Nanobody substitutions against a Spirochaetota helix-turn-helix protein

The target was a helix-turn-helix domain protein from Spirochaetota, possibly one domain of a longer chain. The site on it combined helical surface with neighbouring strands and a loop.

Target sequence: MNRIVHEQSRLKILVHLSAAEAVSFPELKEALGMTAGNLSIQLKTLEENGYIESEKSFVDNKPRTNLRITEAGRDALVEYLEEMEALLASLKKGNGGRS

Starting nanobody: QVQLVETGGGLVQAGGSLRLSCVASGGVGRIDAMGWFRQAPGKERDFVAGIIIDSGNTYYQDSVKGRFTISRDNAKNTVYLQMNSLKPEDTAVYYCKADLTTGNPYEVIDPVWGRGTLVTVSS

Computed backbone of the complex, before any changes:
Amino acid sequence: MNRIVHEQSRLKILVHLSAAEAVSFPELKEALGMTAGNLSIQLKTLEENGYIESEKSFVDNKPRTNLRITEAGRDALVEYLEEMEALLASLKKGNGGRS
Amino acid sequence: QVQLVETGGGLVQAGGSLRLSCVASGGVGRIDAMGWFRQAPGKERDFVAGIIIDSGNTYYQDSVKGRFTISRDNAKNTVYLQMNSLKPEDTAVYYCKADLTTGNPYEVIDPVWGRGTLVTVSS
């Protein structure tokens, strides 16, 4: 499994961003219940791996950093979820092979 | 500490032009965005123009679009506001603002303000 995507905080970030358009840093922090320090570390890791990108702009006359998942990030998330699905299917066959 | 000093204000006839300058000093590497605000007597500070330092993207209040231009000289840590076709309603104290980061590119902290420069546009 992709260790970058598998880490719980980074997985939550990618899932949240895949379901939304661009999300600001304060909005993401609030949505995930993370500290600013932890969130920034996880975002830096994701951006370094090319899975998210950031853009600075003005929103409501204030500067904001907006975050979005990249195509590479979406592909990595989908691959991770497919691997997880296969693992769950294998486990369910072993546990519930009778009806 | 980041410090901001505005210059270039003064008295000008309607239809005239002025160029404001804002020089940043101290901790300037932490500046994420800069902008201009103005405050007329008895009113709140209103946004005029802003610039994102790394991208150079600019933003303007609708009432000044086409008349005002914000620009920067990163080598001098200076942001300019070119004000053309000035109107009496542009009369205000103009303030420079810098938005800082904690060294975390995703987080913005409390801004720093300059002392302001008075612009008076007479009819």

The helices contributed target residues F25, K29, A36, S40, L43, K44 and E47, the strands S54 to F58, K62, P63, T65 and L67, and the loop N61. Numbering was sequential along each chain, with no antibody scheme applied.

Binding was never measured, and every structure and outcome here was a computed prediction. Each candidate was made from the best design so far, called the parent sequence. The first parent was the starting nanobody, which the model could not place reliably on the target.

Candidate 1. Carrying Y106H and E107M in CDR3, the binder was predicted to be impaired in binding relative to the parent sequence. The substitutions shrank an aromatic ring and removed a negative charge. Neither version had a dependable pose, so contacts could not explain the decline, and both changes were dropped.

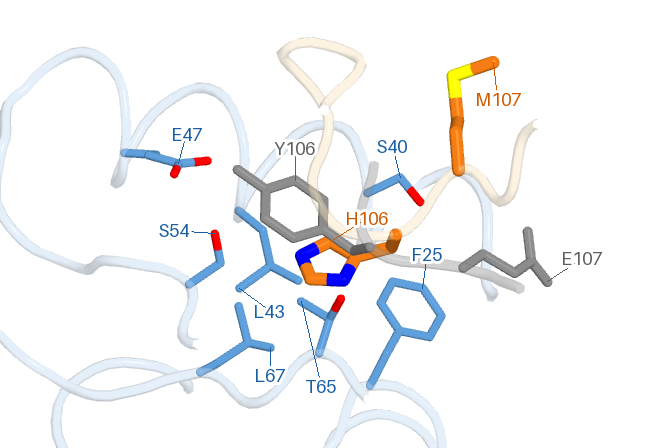
Y106H and E107M near target F25, S40, L43 and E47, with old side chains in gray, new ones in orange and target residues in blue. These views use one predicted model apiece and draw its polar contacts as dashes; the discussion ignores those that don't recur across predictions.

Candidate 2. In this binder, G50L and D54L in CDR2 reduced predicted binding. Leucine added hydrophobic bulk in place of a glycine and a charged aspartate. The binder's placement remained uncertain, leaving no structural explanation, and the parent sequence was kept.

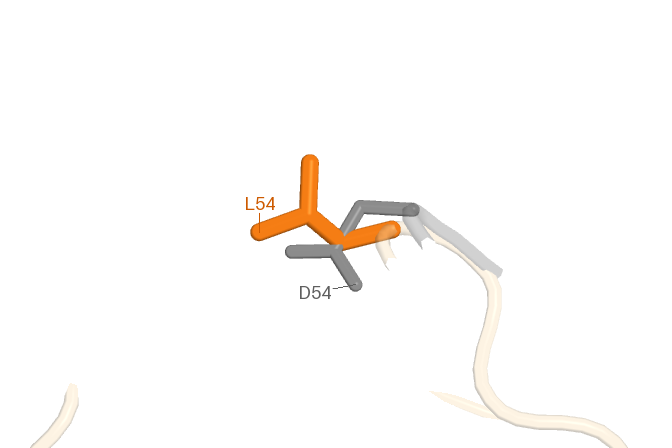
D54L, with the old binder overlaid on the new pose and no target residue near enough to draw.

Candidate 3. Adding I52L in CDR2 and P105L in CDR3 was expected to make binding weaker. The first moved a side-chain branch, and the second removed proline's constraint on the loop backbone. Again there were no trustworthy contacts to compare, and the pair was discarded.

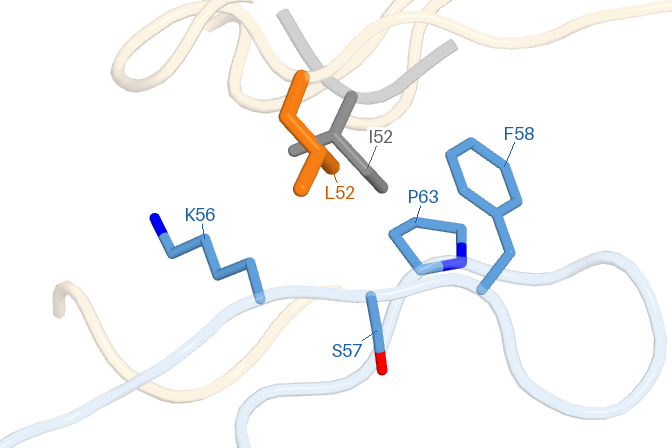
I52L beside target K56, S57, F58 and P63.

Candidate 4. The main point about D99W, at the start of CDR3, was that it greatly strengthened the predicted interaction. The binder now adopted a well-defined pose, with W99 lying against target F58, K62 and P63. A phenyl ring, a proline ring and the aliphatic stem of a lysine offered a largely nonpolar surface, which probably suited an indole much better than a small carboxylate. This candidate became the parent sequence.

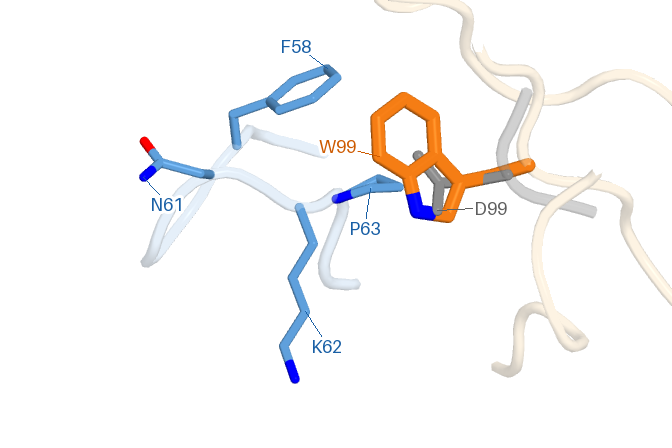
D99W among target F58, N61, K62 and P63.

Candidate 5. G50I and Y59V in CDR2, with E107Y in CDR3, gave what was likely a far poorer binder than the parent sequence. Binder G50 had grazed target F58, Y59 had rested on S57 and F58, and E107 on F25. After the substitutions, no reliable pose remained. Added bulk at position 50 or 107 might have crowded the interface, but the three effects could not be separated. None was kept.

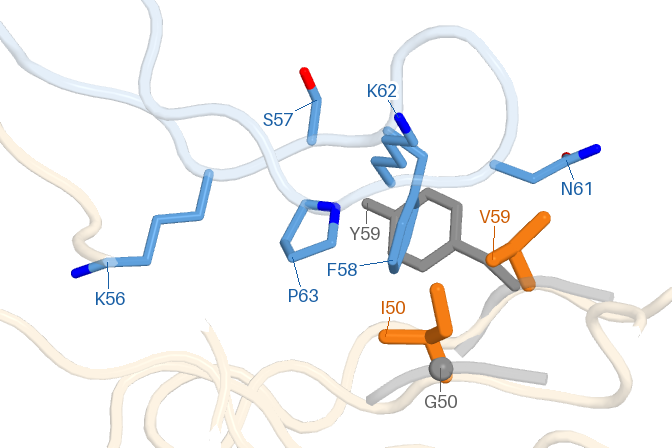
Y59V and G50I near target K56, S57, F58 and P63.

Candidate 6. Following V28T in CDR1, predicted affinity turned out essentially unchanged. Threonine kept valine's branched shape while adding a hydroxyl. Neither residue made lasting contact with the target, which probably explained the indifference. The parent sequence stayed.

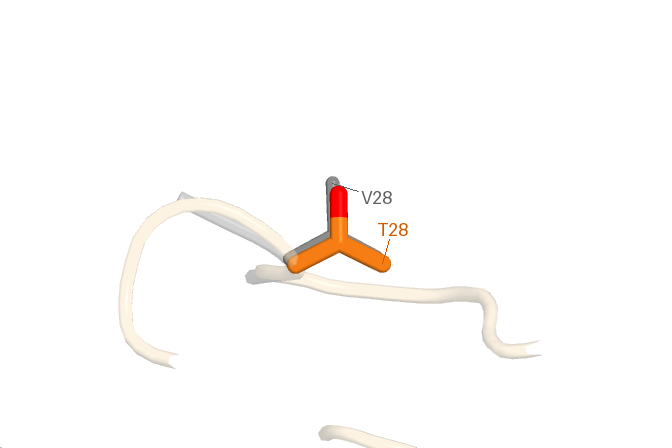
V28T, with no target residue within drawing range.

Candidate 7. Carrying R30S in CDR1, the binder was about equal to the parent sequence in modelled binding. The arginine had no stable partner on the target, and serine found none. The long, positive side chain appeared dispensable, though removing it brought no gain and R30 was retained.

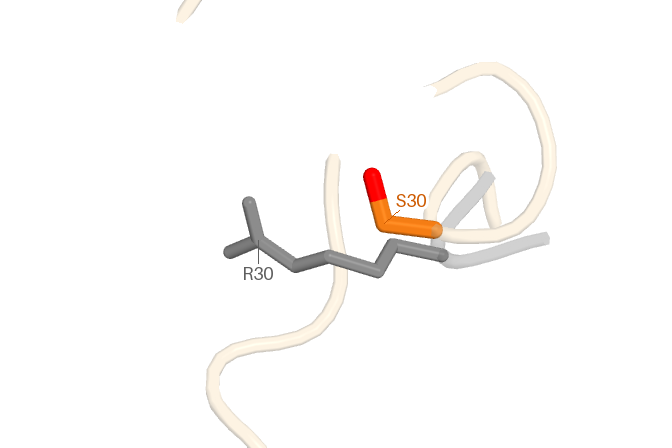
R30S, with no target residue close enough to show.

Candidate 8. Together, V28T in CDR1 and I109V in CDR3 did not appreciably alter predicted binding. Neither position engaged the target steadily before or after. Trimming a methyl group from binder residue 109 seemed as harmless as the threonine had been alone. The pair was not adopted.

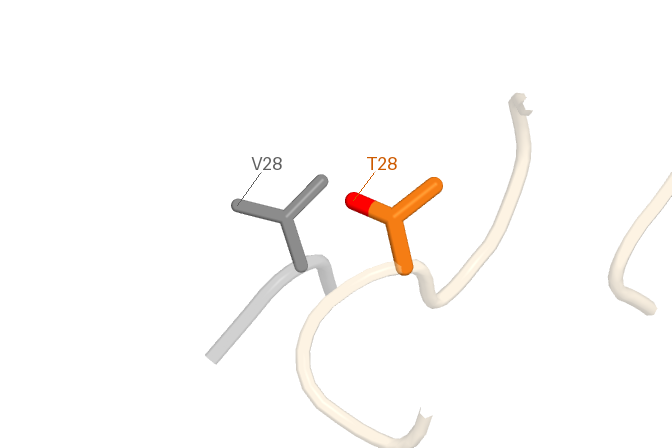
V28T from this pair, with no target residue near enough to appear.

Candidate 9. Adding Y59S in CDR2 was expected to make binding little different. The tyrosine had covered target S57 and F58, whereas serine reached only F58. The ring thus appeared to contribute little despite lying in the interface. The parent sequence kept Y59.

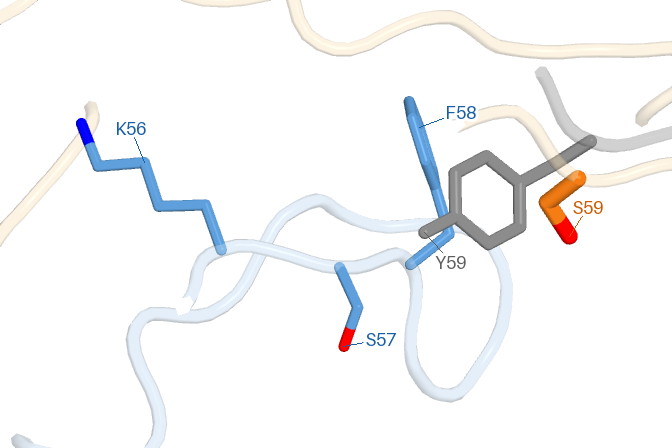
Y59S beside target K56, S57 and F58.

Candidate 10. The finding for Y59P, at the same CDR2 position, was that it left the predicted interaction much as it was. Proline also held on to target F58 and gave up S57, while binder N57 gained a hydrogen bond to the F58 backbone. That bond yielded no net improvement, and the substitution was set aside. Tolerance of both serine and proline suggested that losing the ring was not the main problem in candidate 5.

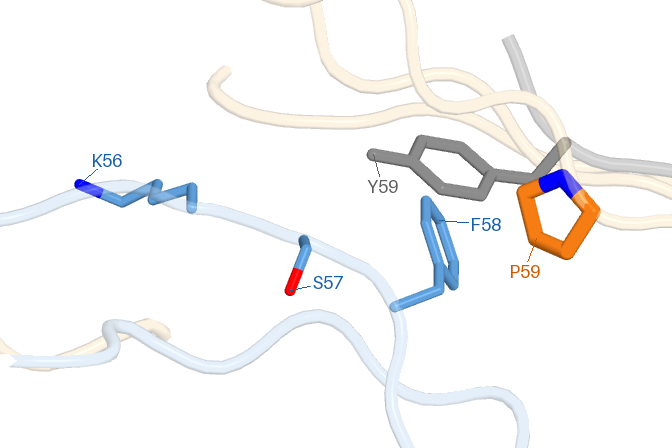
Y59P next to target K56, S57 and F58.

Candidate 11. With I52L in CDR2 and Y106D and E107M in CDR3, the prediction was a much poorer binder than the parent sequence. The model could no longer settle on a pose. Binder I52 had lain along target K56, S57 and F58, and E107 against F25. Y106 had nestled among F25, S40, L43, K44, S54, T65 and L67, hydrogen bonding to E47 and to the backbone of L43 and K44. Aspartate could hardly fill that pocket and might have been repelled by E47, making Y106D a plausible but unproven cause. All three were dropped.

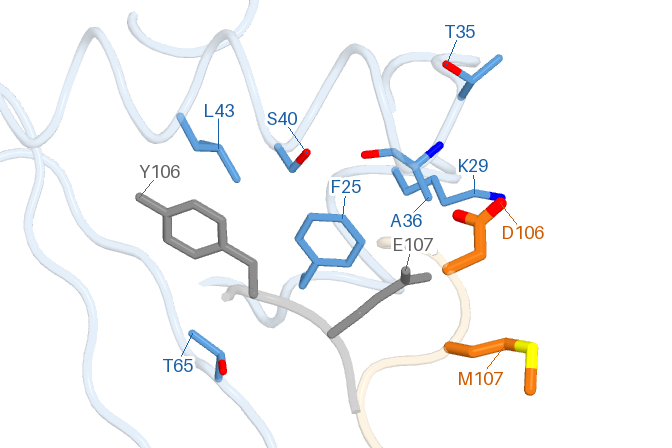
Y106D and E107M overlaid on the earlier design's pose, near target F25, K29, S40, L43 and T65.

Candidate 12. After A33N in CDR1 and W99N and T102S in CDR3, computed affinity came out far lower. No credible pose survived. Binder A33 had shared target F58 and P63 with W99, which also reached K62, while T102 had made no persistent contact. Two polar amides were probably a poor match for this nonpolar patch, consistent with the earlier gain from replacing D99. The parent sequence was kept.

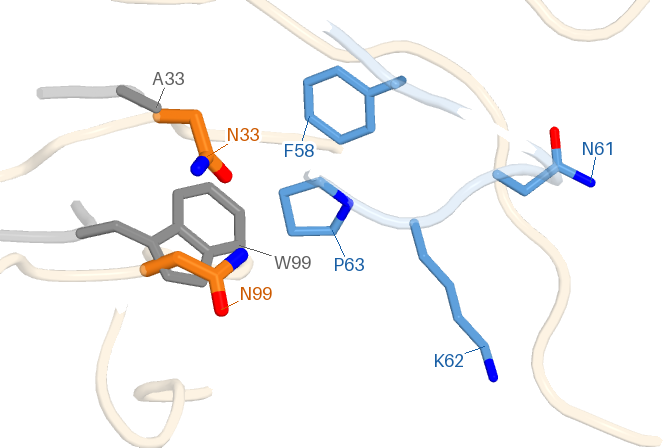
W99N and A33N near target F58, N61, K62 and P63.

Candidate 13. Carrying D32S in CDR1, the binder was predicted to bind about as well as the parent sequence. The aspartate had formed a salt bridge with target K56, which serine only brushed. Surface salt bridges compete with water and often add little net stability, as may have been true here. D32 remained in place.

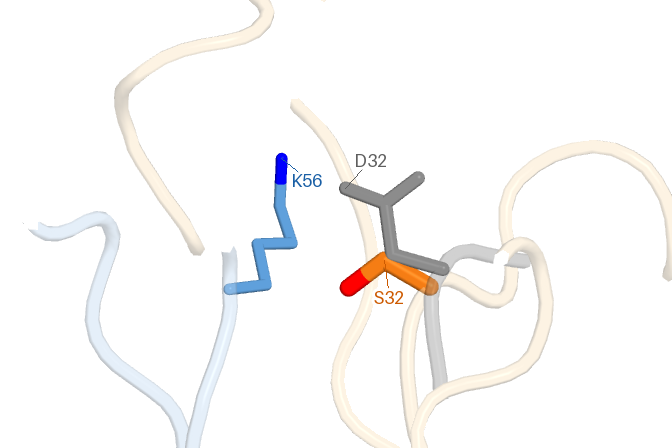
D32S beside target K56.

Candidate 14. In this binder, A33V in CDR1 with W99Y and E107D in CDR3 sharply reduced predicted binding. Binder V33 still met target F58 and P63, and D107 still met F25, but Y99 kept only P63, losing F58 and K62. Binder Y106 gained packing against E47 and lost its hydrogen bond to the K44 backbone. The larger valine might have kept the tyrosine from seating fully, although no substitution was tested alone. The set was discarded.

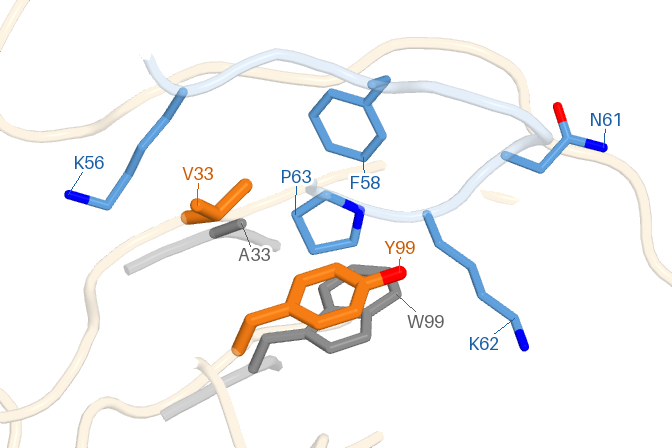
W99Y and A33V near target K56, F58, K62 and P63.

Candidate 15. Adding G29D in CDR1 and T102D and P111E in CDR3 was expected to make binding tighter. None of these positions held a steady contact before or after, so direct interactions did not account for the gain. Extra negative charge might have complemented the site's lysines from a distance, or the loops might have been subtly reshaped. All three passed into the new parent sequence.

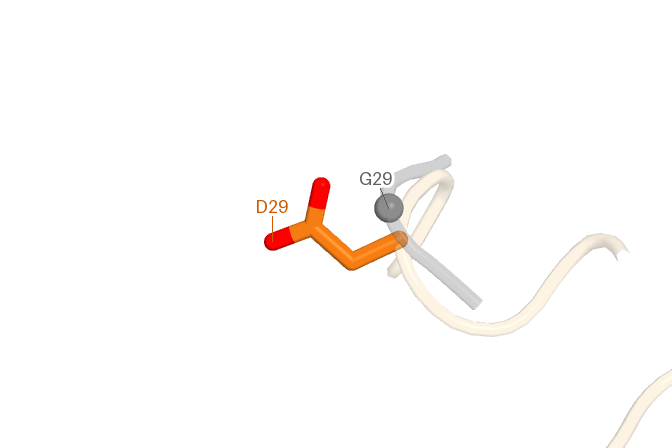
G29D, with no target residue close enough to draw.

Candidate 16. The point to note about Y106K in CDR3 was that it weakened the predicted interaction. Lysine replaced the hydrogen bond to target E47 with a salt bridge, added a backbone hydrogen bond to T65, and still lay against F25, L43 and T65. However, it lost the tyrosine's packing on S40, K44, S54 and L67, and binder N104 came away from S40. Filling the pocket with a ring apparently mattered more than pairing charges, so Y106 stayed.

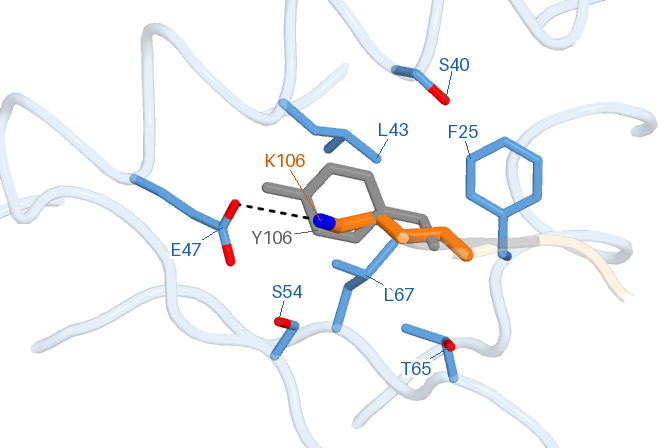
Y106K among target F25, L43, E47, T65 and L67.

Candidate 17. V28T and M34V in CDR1, with T101I in CDR3, gave what was likely a better binder than the parent sequence. Binder positions 28 and 101 had no regular target contact in either form, and V34 skimmed target F58 just as methionine had. Elsewhere, binder Y106 gained a hydrogen bond to the L43 backbone. Since V28T had been neutral earlier, the other two may have helped indirectly by adjusting the loops. This became the parent sequence.

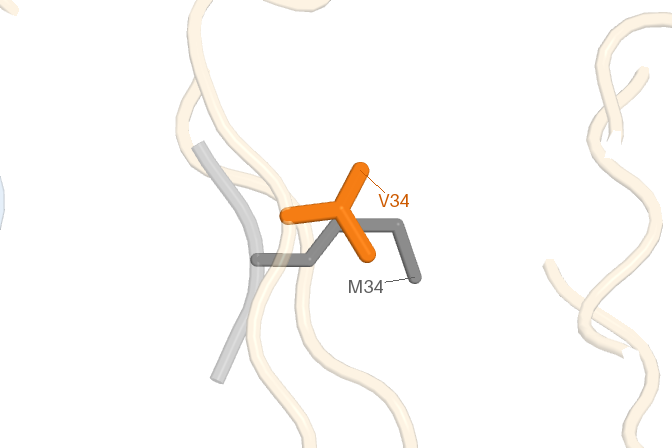
M34V, with no target residue within drawing distance.

Candidate 18. Following G50T in CDR2 and W99Y in CDR3, predicted affinity turned out higher. Threonine packed against target F58, which glycine had scarcely reached. Y99 preserved the tryptophan's contacts with F58, K62 and P63 and added a hydrogen bond to the N61 backbone. Binder V108 picked up P63 and Y106 gained a backbone hydrogen bond to T65, while binder A33 left F58 and P63, and I52 left S57.

The same tyrosine had fared badly in candidate 14, so its value probably depended on the surrounding residues. Threonine may have filled space beside F58 without the bulk of the leucine or isoleucine in earlier combinations. Neither substitution could be credited alone, and both were carried forward.

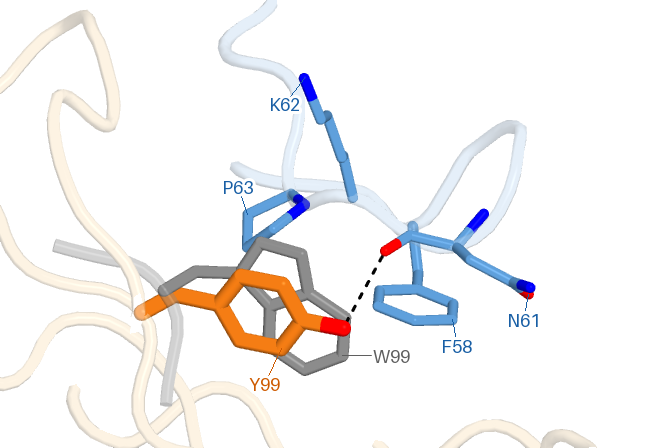
W99Y against target F58, N61, K62 and P63.

Candidate 19. Carrying D32G in CDR1 and P105H and Y106K in CDR3, the binder was severely impaired in predicted binding relative to the parent sequence. Glycine gave up the packing and salt bridge with target K56. H105 kept the backbone hydrogen bond to K56 but lost proline's packing on K44, and binder G103 lost its backbone bond to K44.

Binder K106 formed a salt bridge with E47 and kept the backbone bond to T65, but it packed only on F25 and no longer bonded to the L43 and K44 backbone. New hydrogen bonds from binder D102 and N104 to target S40 did not compensate. Y106K had already been unfavorable alone, and the other changes may have deepened the loss. The parent sequence was retained.

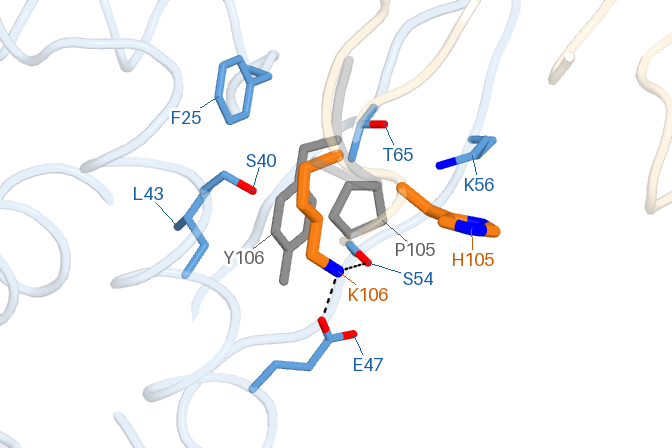
Y106K and P105H near target F25, L43, E47, K56 and T65.

The best design overall was candidate 18, which carried V28T, G29D, M34V, G50T, D99Y, T101I, T102D and P111E. It had a confidently modelled interface and was predicted to bind far better than the starting nanobody.

Final sequence: QVQLVETGGGLVQAGGSLRLSCVASGGTDRIDAVGWFRQAPGKERDFVATIIIDSGNTYYQDSVKGRFTISRDNAKNTVYLQMNSLKPEDTAVYYCKAYLIDGNPYEVIDEVWGRGTLVTVSS

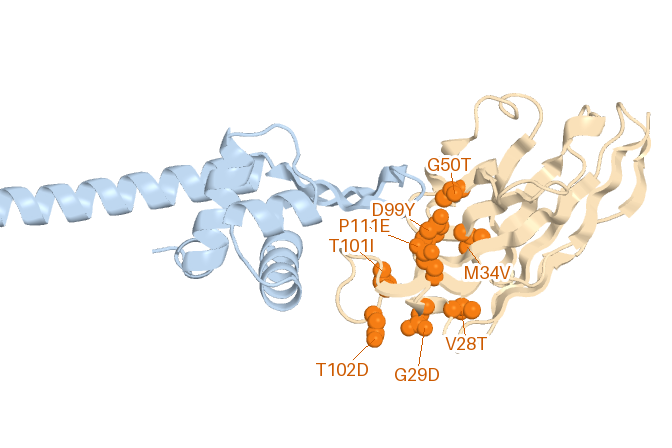
The whole final complex, with the target in pale blue, the binder in pale orange and side chains that differ from the start as orange spheres.

The predictions favored two aromatic anchors in CDR3. Binder position 99 called for a ring against target F58, K62 and P63, either tryptophan or, in the T50 background, a tyrosine that also bonded to the N61 backbone. Position 106 was best served by tyrosine, which filled the pocket around target F25, L43, T65 and L67 and hydrogen bonded to E47.

Around these anchors, binder T50, Y59 and framework F47 lay against target F58, while I52 met K56, E107 met F25 and V108 met P63. Binder G103 and P105 supplied backbone hydrogen bonds to target K44 and K56. The ring of Y59 and the salt bridge from D32 each appeared dispensable, and acidic residues outside the contact surface were favored as a group.

The predictions argued against small polar or acidic residues at binder position 99, and against trading the ring at 106 for a charge, even one that paired with target E47. Larger residues at 33, leucine or isoleucine at 50, and replacements at 52, 105 or 107 appeared only in unfavorable combinations, so they warranted caution without being individually ruled out.